Mutating a nanobody against a Rieske iron-sulfur subunit

The target is the Rieske iron-sulfur subunit of the cytochrome bc1 complex from Nocardioidaceae, possibly just one domain of it. The binder is a 114-residue nanobody.

Target sequence: MPAKATRRTVLRGALLTGAVMPVLAACGAEDDTSSPSGESTAGGEVIASTDDVPEGGGLIVEDSEVVITQPKAGTFLGFTSICTHQGCQVAEVADGSINCNCHGSKFSIQDGSVVSGPATAPLAEAPLVVSDKEIILA

Starting nanobody: QVQLQESGGGLVQAGGSLRLSCAASGSDFSNKAMGWYRQAPGKQREFVAISYRERTNYAGSVKGRFTISRDNAKNTVYLQMNSLEPEDTAVYYCNVYIRFEYYWGQGTQVTVSA

Structure prediction before any mutation:
């Protein structure tokens, strides 16, 4: 029973017999060790390499909740990867937009503005520091 | 419009300390990322430290020795530099990040003698 899961809803099917078993109040199972791949540094450390961000595209850094875009060569921009509609993580960067798969919202790689809804607010900026080939979340 | 004025540079012996200040004007910068970069002779400008909201980030070469802080009421960002080494000799530039662009000060010279 992972504590970070918001699935407090008990499935009625297979767990009916669990009515006898005490509910284990296990919390925090995924709190600190859901193998955060890509988290290379924390508190002023590198979150990505410039080599990993496609020109005209972008890279989603899930552990930092940031999407990094490169709208033109050498220009790197950061945005929250949390969709402004209902808080889903964006899923891809394709064809000049940052795409959320939950309800189909799309955001511009150039400024985070809404390209198509249902979201109505742009993605917030996430200022970056680029040093050599390293990208650091400000 | 946006203006950044660095101060506090100078000559110091290795192991010493300096505190740089950067006064910003032309806007309210309390919710903007502000930071420090440096450029040694013959080298590219490199990141030193940045402050944004409740976060601070440092280049690995200065982490533990340098501390960035800010006074939002004065639109001022500081760099406390301790345990200075000759390799820290550079022109130090203040910057602010506004609407996907960086704005720079004119720089202040820091020289660390052996």
């Amino acid at each position: 029973m992972p504590a970070k899961a918001t699935r407090r809803t008990v499935l009625r099917g297979a767990l009916l017999t669990g009515a006898v078993m005490p509910v284990l109040a296990a919390c925090g199972a995924e709190d600190d060790t859901s193998s955060p791949s890509g988290e290379s540094t924390a508190g002023g450390e590198v979150i990505a390499s410039t080599d990993d961000v496609p020109e005209g595209g972008g890279l989603i850094v899930e552990d930092s909740e940031v999407v990094i875009t490169q709208p033109k060569a050498g220009t790197f921009l950061g945005f929250t990867s949390i969709c402004t509609h209902q808080g889903c993580q964006v899923a891809e960067v394709a064809d000049g937009s940052i795409n959320c798969n939950c309800h189909g919202s799309k955001f511009s790689i150039q400024d985070g503005s809404v390209v198509s809804g249902p979201a109505t607010a742009p993605l917030a900026e996430a200022p970056l520091v680029v040093s050599d080939k390293e990208i650091i979340l400000a | 419009q946006v203006q950044l004025q660095e101060s506090g540079g100078g000559l110091v012996q290795a192991g010493g300390s300096l505190r740089l200040s950067c006064a910003a004007s032309g806007s309210d910068f309390s919710n903007k990322a502000m930071g420090w970069y440096r450029q040694a002779p013959g080298k590219q400008r490199e990141f030193v430290a940045i402050s944004y909201r409740e976060r601070t980030n440092y280049a690995g070469s200065v982490k533990g020795r340098f501390t960035i802080s800010r006074d939002n009421a004065k639109n001022t960002v500081y760099l406390q530099m301790n345990s200075l080494e000759p390799e820290d000799t550079a022109v130090y530039y203040c910057n602010v990040y506004i609407r996907f662009e960086y704005y720079w000060g004119q720089g202040t010279q820091v020289t660390v003698s052996a």

The starting design sits on target residues E125 to V129 and the C-terminal L137 and A138, and also reaches G43, G44, L77, F79 and D111. Numbering runs sequentially along each chain, without an antibody scheme. All structures and outcomes here come from computation, and none has been measured. Each mutant is made from, and compared with, the best design so far, which I'll call the reference.

1. N to P at position 57, in CDR2. Bottom line on this mutation: poorer predicted binding. N57 lies against the target's G43 and G44 and hydrogen bonds to the backbone of G44 and L137. The mutant has no reliable pose. Proline cannot donate hydrogen bonds and restricts the backbone, and either could explain the loss.

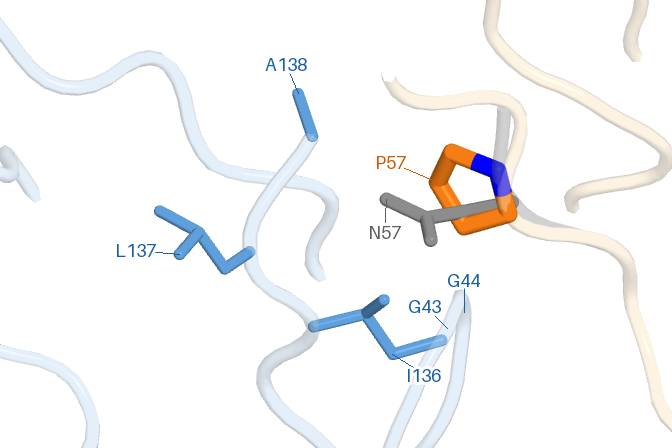
N to P at 57, overlaid on the earlier pose near target G43, G44 and L137, with the old side chain gray, the new one orange and target residues blue. Dashes in these pictures mark polar contacts in a single prediction; some don't hold up in repeat predictions, and the text doesn't count them.

2. Y to F at position 102, in CDR3. In the presence of this mutation, predicted binding appears enhanced. Y102 hydrogen bonds to the backbone of target L128, whereas F102 only grazes that residue, and the binder's N57 also loses its bond to G44. The hydroxyl looks dispensable, but these contacts don't explain the gain. This mutant becomes the reference.

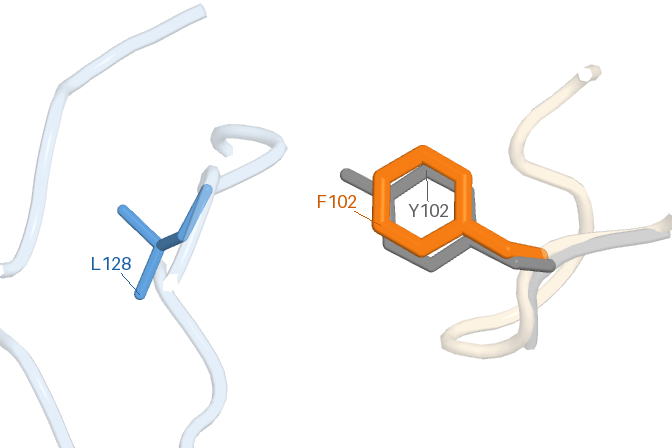
Y to F at 102, beside target L128.

3. A to V at position 59, in CDR2. Following this mutation, predicted binding is essentially unaltered. A59 only brushes the target's A42 and G43. With valine the pose shifts and the position has no consistent contact, so it probably contributes little either way. The reference keeps alanine.

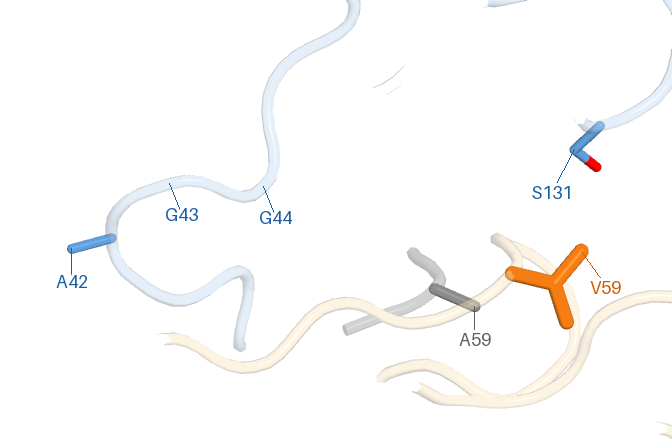
A to V at 59, near target A42, G43 and G44.

4. Y to H at position 52, in CDR2. Bottom line: much poorer predicted binding. Y52 rests on the target's P127 and A138, and with histidine no convincing pose emerges. A smaller, more polar ring is probably a poor cover for these nonpolar residues.

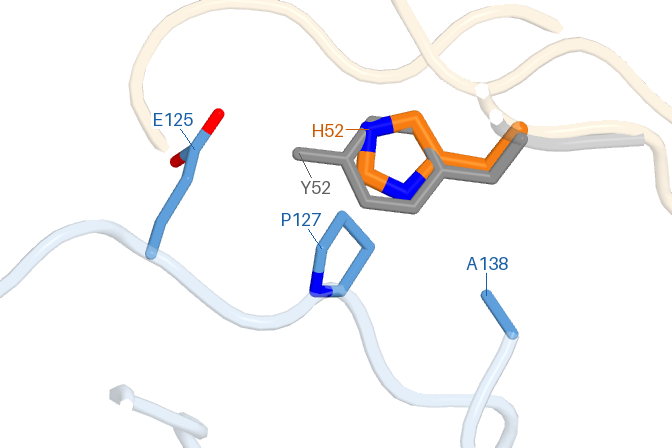
Y to H at 52, overlaid on the earlier pose by target E125, P127 and A138.

5. Y to W at position 52. With tryptophan present, modelled binding appears enhanced. The nanobody adopts a different pose, in which W52 keeps P127, leaves A138, and spreads over the target's V66, F79, T80, A124, E125 and A126. It also hydrogen bonds to the E125 backbone. The indole offers a broad nonpolar face plus an NH donor, which seems to suit this mix of hydrophobic side chains and accessible backbone. This is the new reference.

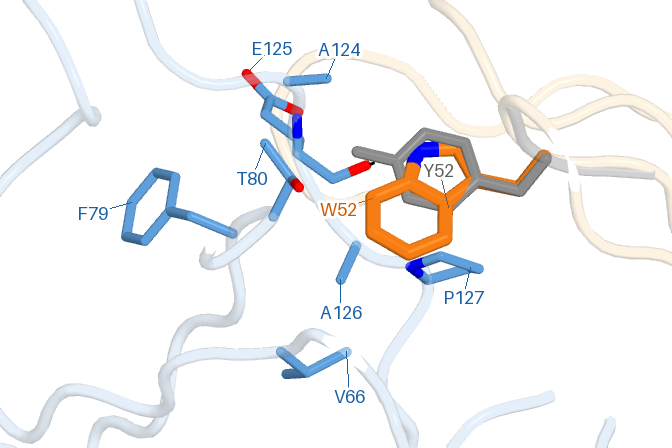
Y to W at 52, among target V66, F79, T80 and A124 to P127.

6. F to I at position 100, in CDR3. Following this mutation, predicted binding is sharply reduced. F100 packs against the target's L77, F79 and E125, and its backbone hydrogen bonds to E125. The mutant cannot be placed with confidence. Isoleucine is hydrophobic too, so the shorter, branched shape is the likely problem.

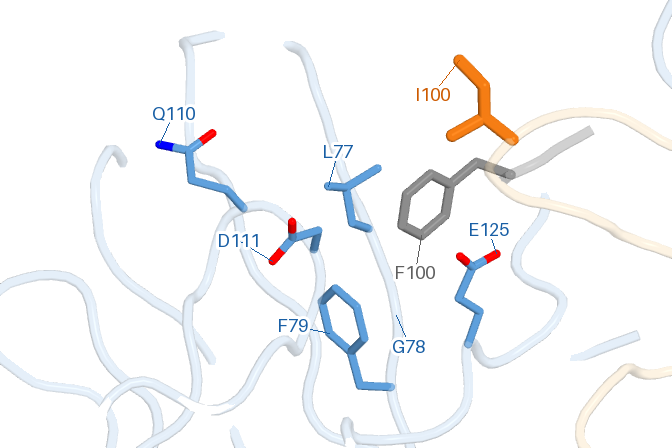
F to I at 100, overlaid on the earlier pose near target L77, F79 and E125.

7. F to H at position 100. Bottom line on histidine here: poorer predicted binding. The pose shifts, although H100 retains the packing on L77, F79 and E125 and the backbone hydrogen bond. Taken with isoleucine, this suggests that a flat ring preserves the fit and that a nonpolar ring suits L77 and F79 better.

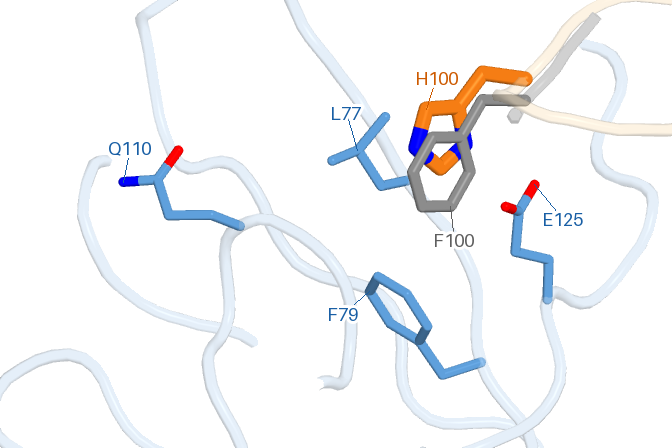
F to H at 100, with target L77, F79, Q110 and E125.

8. R to S at position 55, in CDR2. In the presence of serine, predicted binding appears greatly diminished. R55 lies along target L137, and the mutant has no dependable pose. Serine probably lacks the reach of arginine's long side chain, though the positive charge goes too and the two effects can't be separated.

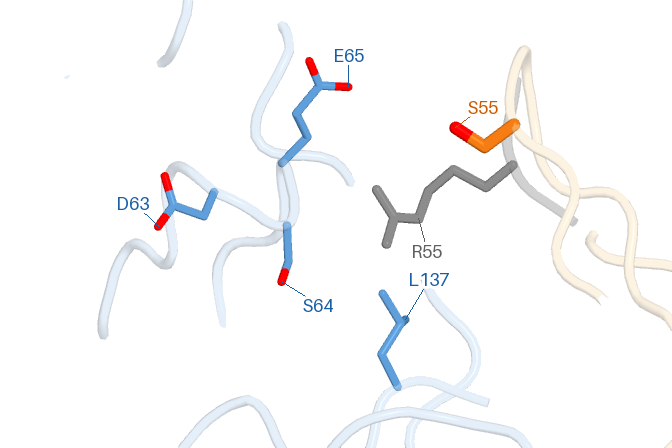
R to S at 55, near target D63, S64, E65 and L137.

9. R to S at position 53, in CDR2. Following this mutation, computed binding is reduced. R53 hydrogen bonds to target T80 and packs against T80 and A124, while serine hardly reaches either. The pose shifts, and the binder's W52 picks up L137 but loses A124 and its bond to the E125 backbone. Shortening this side chain seems to unsettle its neighbor.

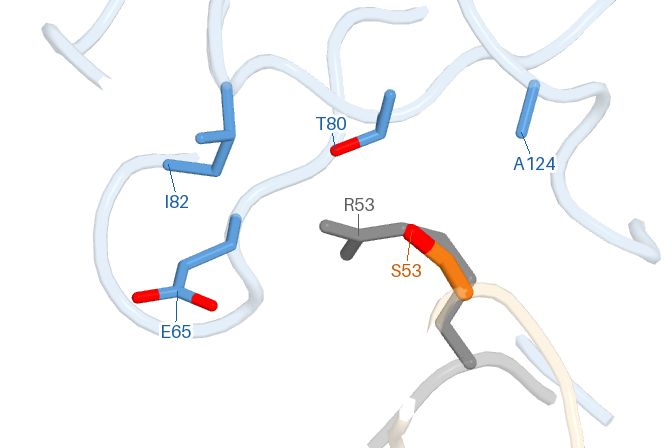
R to S at 53, near target E65, T80, I82 and A124.

10. R to L at position 53. Bottom line: improved predicted binding. Leucine gives up T80, hydrogen bond included, but stays against target A124, which the binder's N31 in CDR1 now contacts as well. Set beside serine, this suggests that the useful part of arginine is its aliphatic bulk. The mutant takes over as the reference.

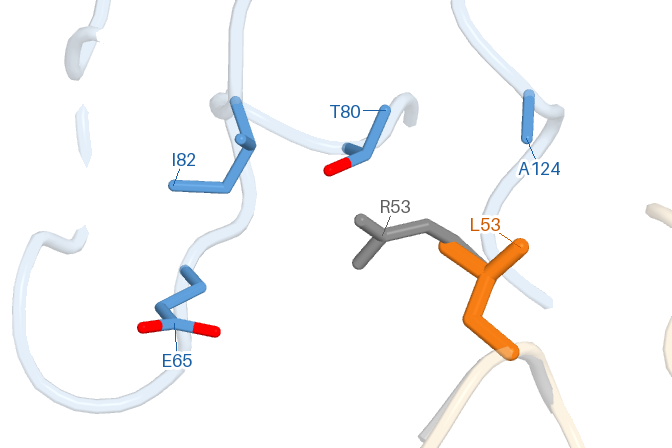
R to L at 53, near target E65, T80, I82 and A124.

11. W to D at position 52. With aspartate present, predicted binding appears greatly diminished. W52 in the reference covers the target's V66, T80 and A124 to P127 and bonds to the E125 backbone. The mutant yields no credible pose. Aspartate is likely too small for this surface, and would bring a negative charge near E125.

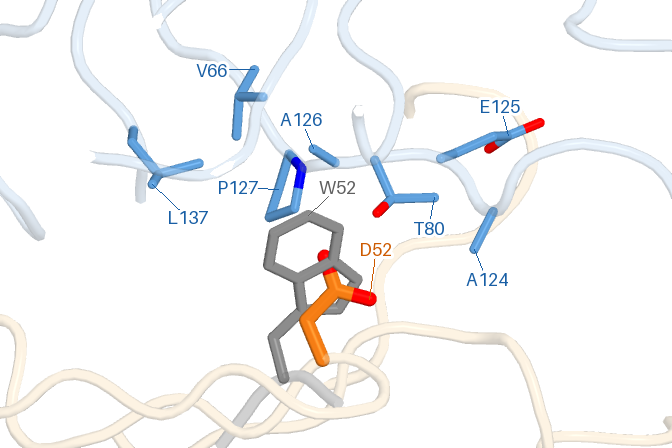
W to D at 52, with target V66, T80 and A124 to P127.

12. L to A at position 53. Following this mutation, modelled binding is sharply reduced. Unlike L53 on target A124, alanine has no lasting contact, and the pose shifts. The binder's N31 and W52 both lose A124, and W52 loses its E125 hydrogen bond. New contacts from binder F47 to A138 and binder F102 to P127 don't compensate. As with serine, a short side chain here seems to leave W52 unsupported.

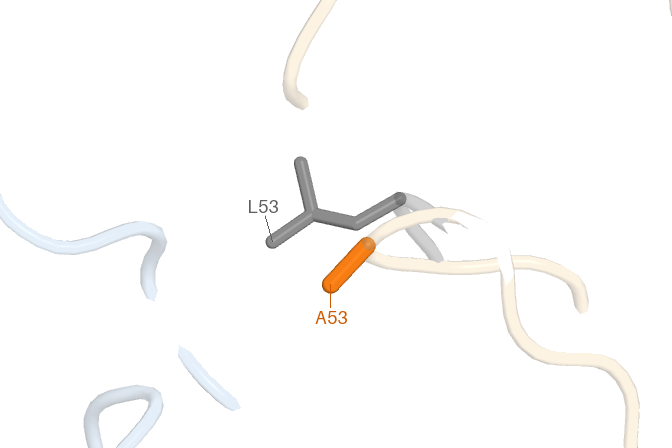
L to A at 53, with no target residue close enough to be drawn.

13. Y to R at position 97, in CDR3. Bottom line on arginine here: much poorer predicted binding. Y97 packs against the target's A126 and P127, and no trustworthy pose is found without it in this mutant. Aromatic rings stack well on proline, so a flexible, charged side chain is probably a poor substitute.

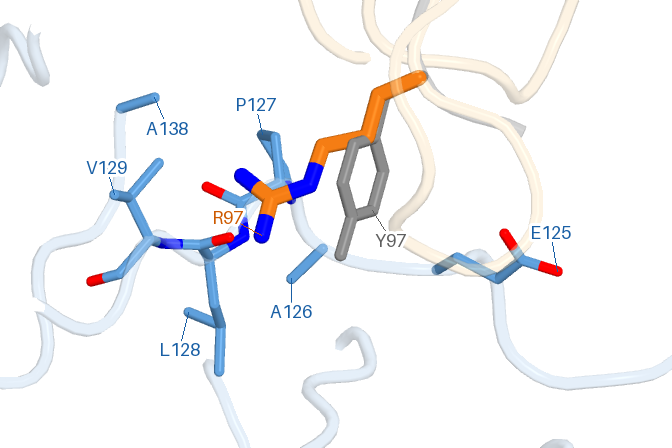
Y to R at 97, overlaid on the earlier pose along target E125 to V129.

14. F to I at position 100, this time with L53 in place. In the presence of isoleucine, predicted binding again appears greatly diminished. F100 in this reference contacts target D111 as well as L77, F79 and E125, and the mutant once more lacks a reliable pose. The preference for the ring holds in both backgrounds.

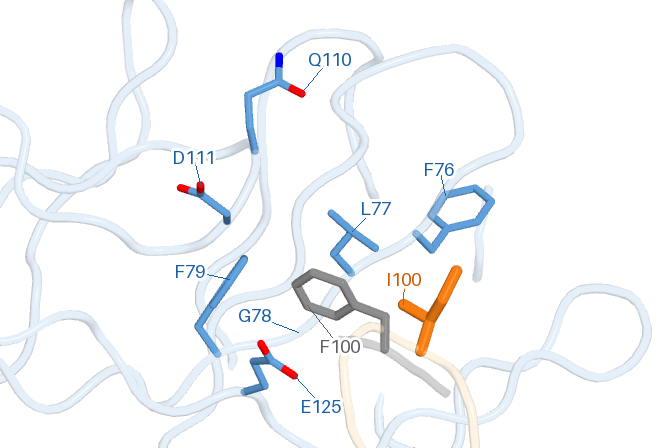
F to I at 100, overlaid on the earlier pose near target L77, F79, D111 and E125.

15. Y to V at position 97. Following this mutation, computed binding is sharply reduced. Where tyrosine covers the target's A126 and P127, valine only skims P127. The pose shifts, and the binder's F100 gains G78 but loses its backbone bond to E125. Together with arginine, this suggests that neither length nor hydrophobicity alone replaces the ring.

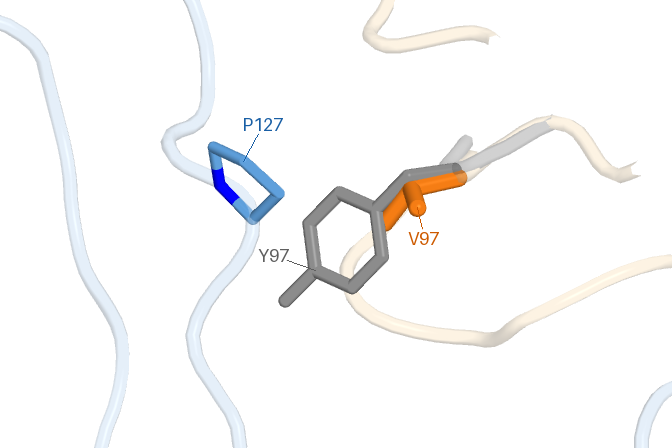
Y to V at 97, beside target P127.

16. W to S at position 52. Bottom line: much poorer predicted binding. Serine has little to offer in place of tryptophan's packing on the target's V66, T80 and A124 to P127, and no convincing pose results. It is uncharged, so lost surface area may be enough to explain both this result and the aspartate one.

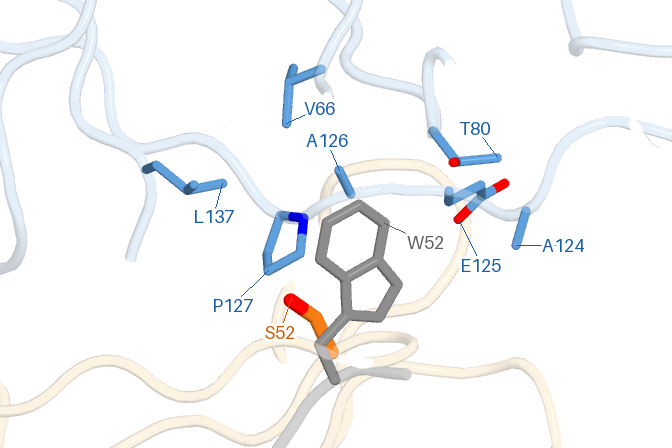
W to S at 52, with target V66, T80 and A124 to P127.

The best design overall is mutant 10, which carries Y to F at position 102, Y to W at position 52 and R to L at position 53. It is predicted to bind far better than the starting nanobody, and its interface is modelled with confidence.

Final sequence: QVQLQESGGGLVQAGGSLRLSCAASGSDFSNKAMGWYRQAPGKQREFVAISWLERTNYAGSVKGRFTISRDNAKNTVYLQMNSLEPEDTAVYYCNVYIRFEFYWGQGTQVTVSA

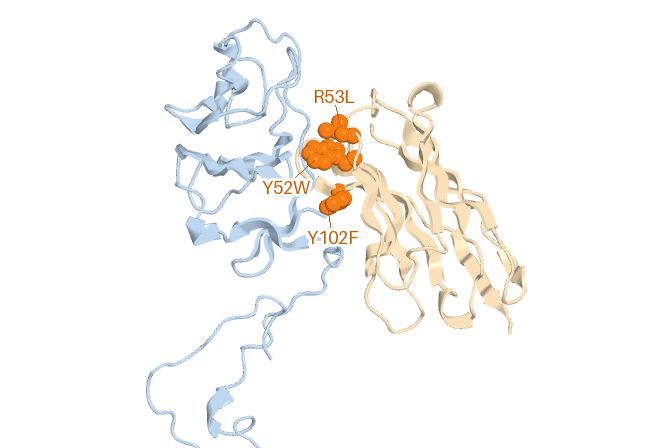
The final complex, with the target pale blue, the binder pale orange and side chains that differ from the start as orange spheres.

So what does this target want? The predictions favor large, mostly nonpolar side chains around its A124 to P127 stretch and the nearby V66, L77, F79 and T80. On the binder, that means tryptophan at 52 spanning the stretch, tyrosine at 97 against A126 and P127, and phenylalanine at 100 against L77 and F79. Target E125 is the main polar anchor, hydrogen bonded by W52 and by the backbone of the binder's R99 and F100.

Around that core, the predictions favor leucine at 53 against A124, and arginine at 55, which in the final model packs on L137 and bonds to the backbone of L137 and A138. Phenylalanine is preferred to tyrosine at 102 for no clear reason, and 59 takes alanine or valine. They argue against small or strongly polar residues at 52, short ones at 53 or 55, losing the ring at 97 or 100, histidine at 100 and, at least in the starting pose, proline at 57.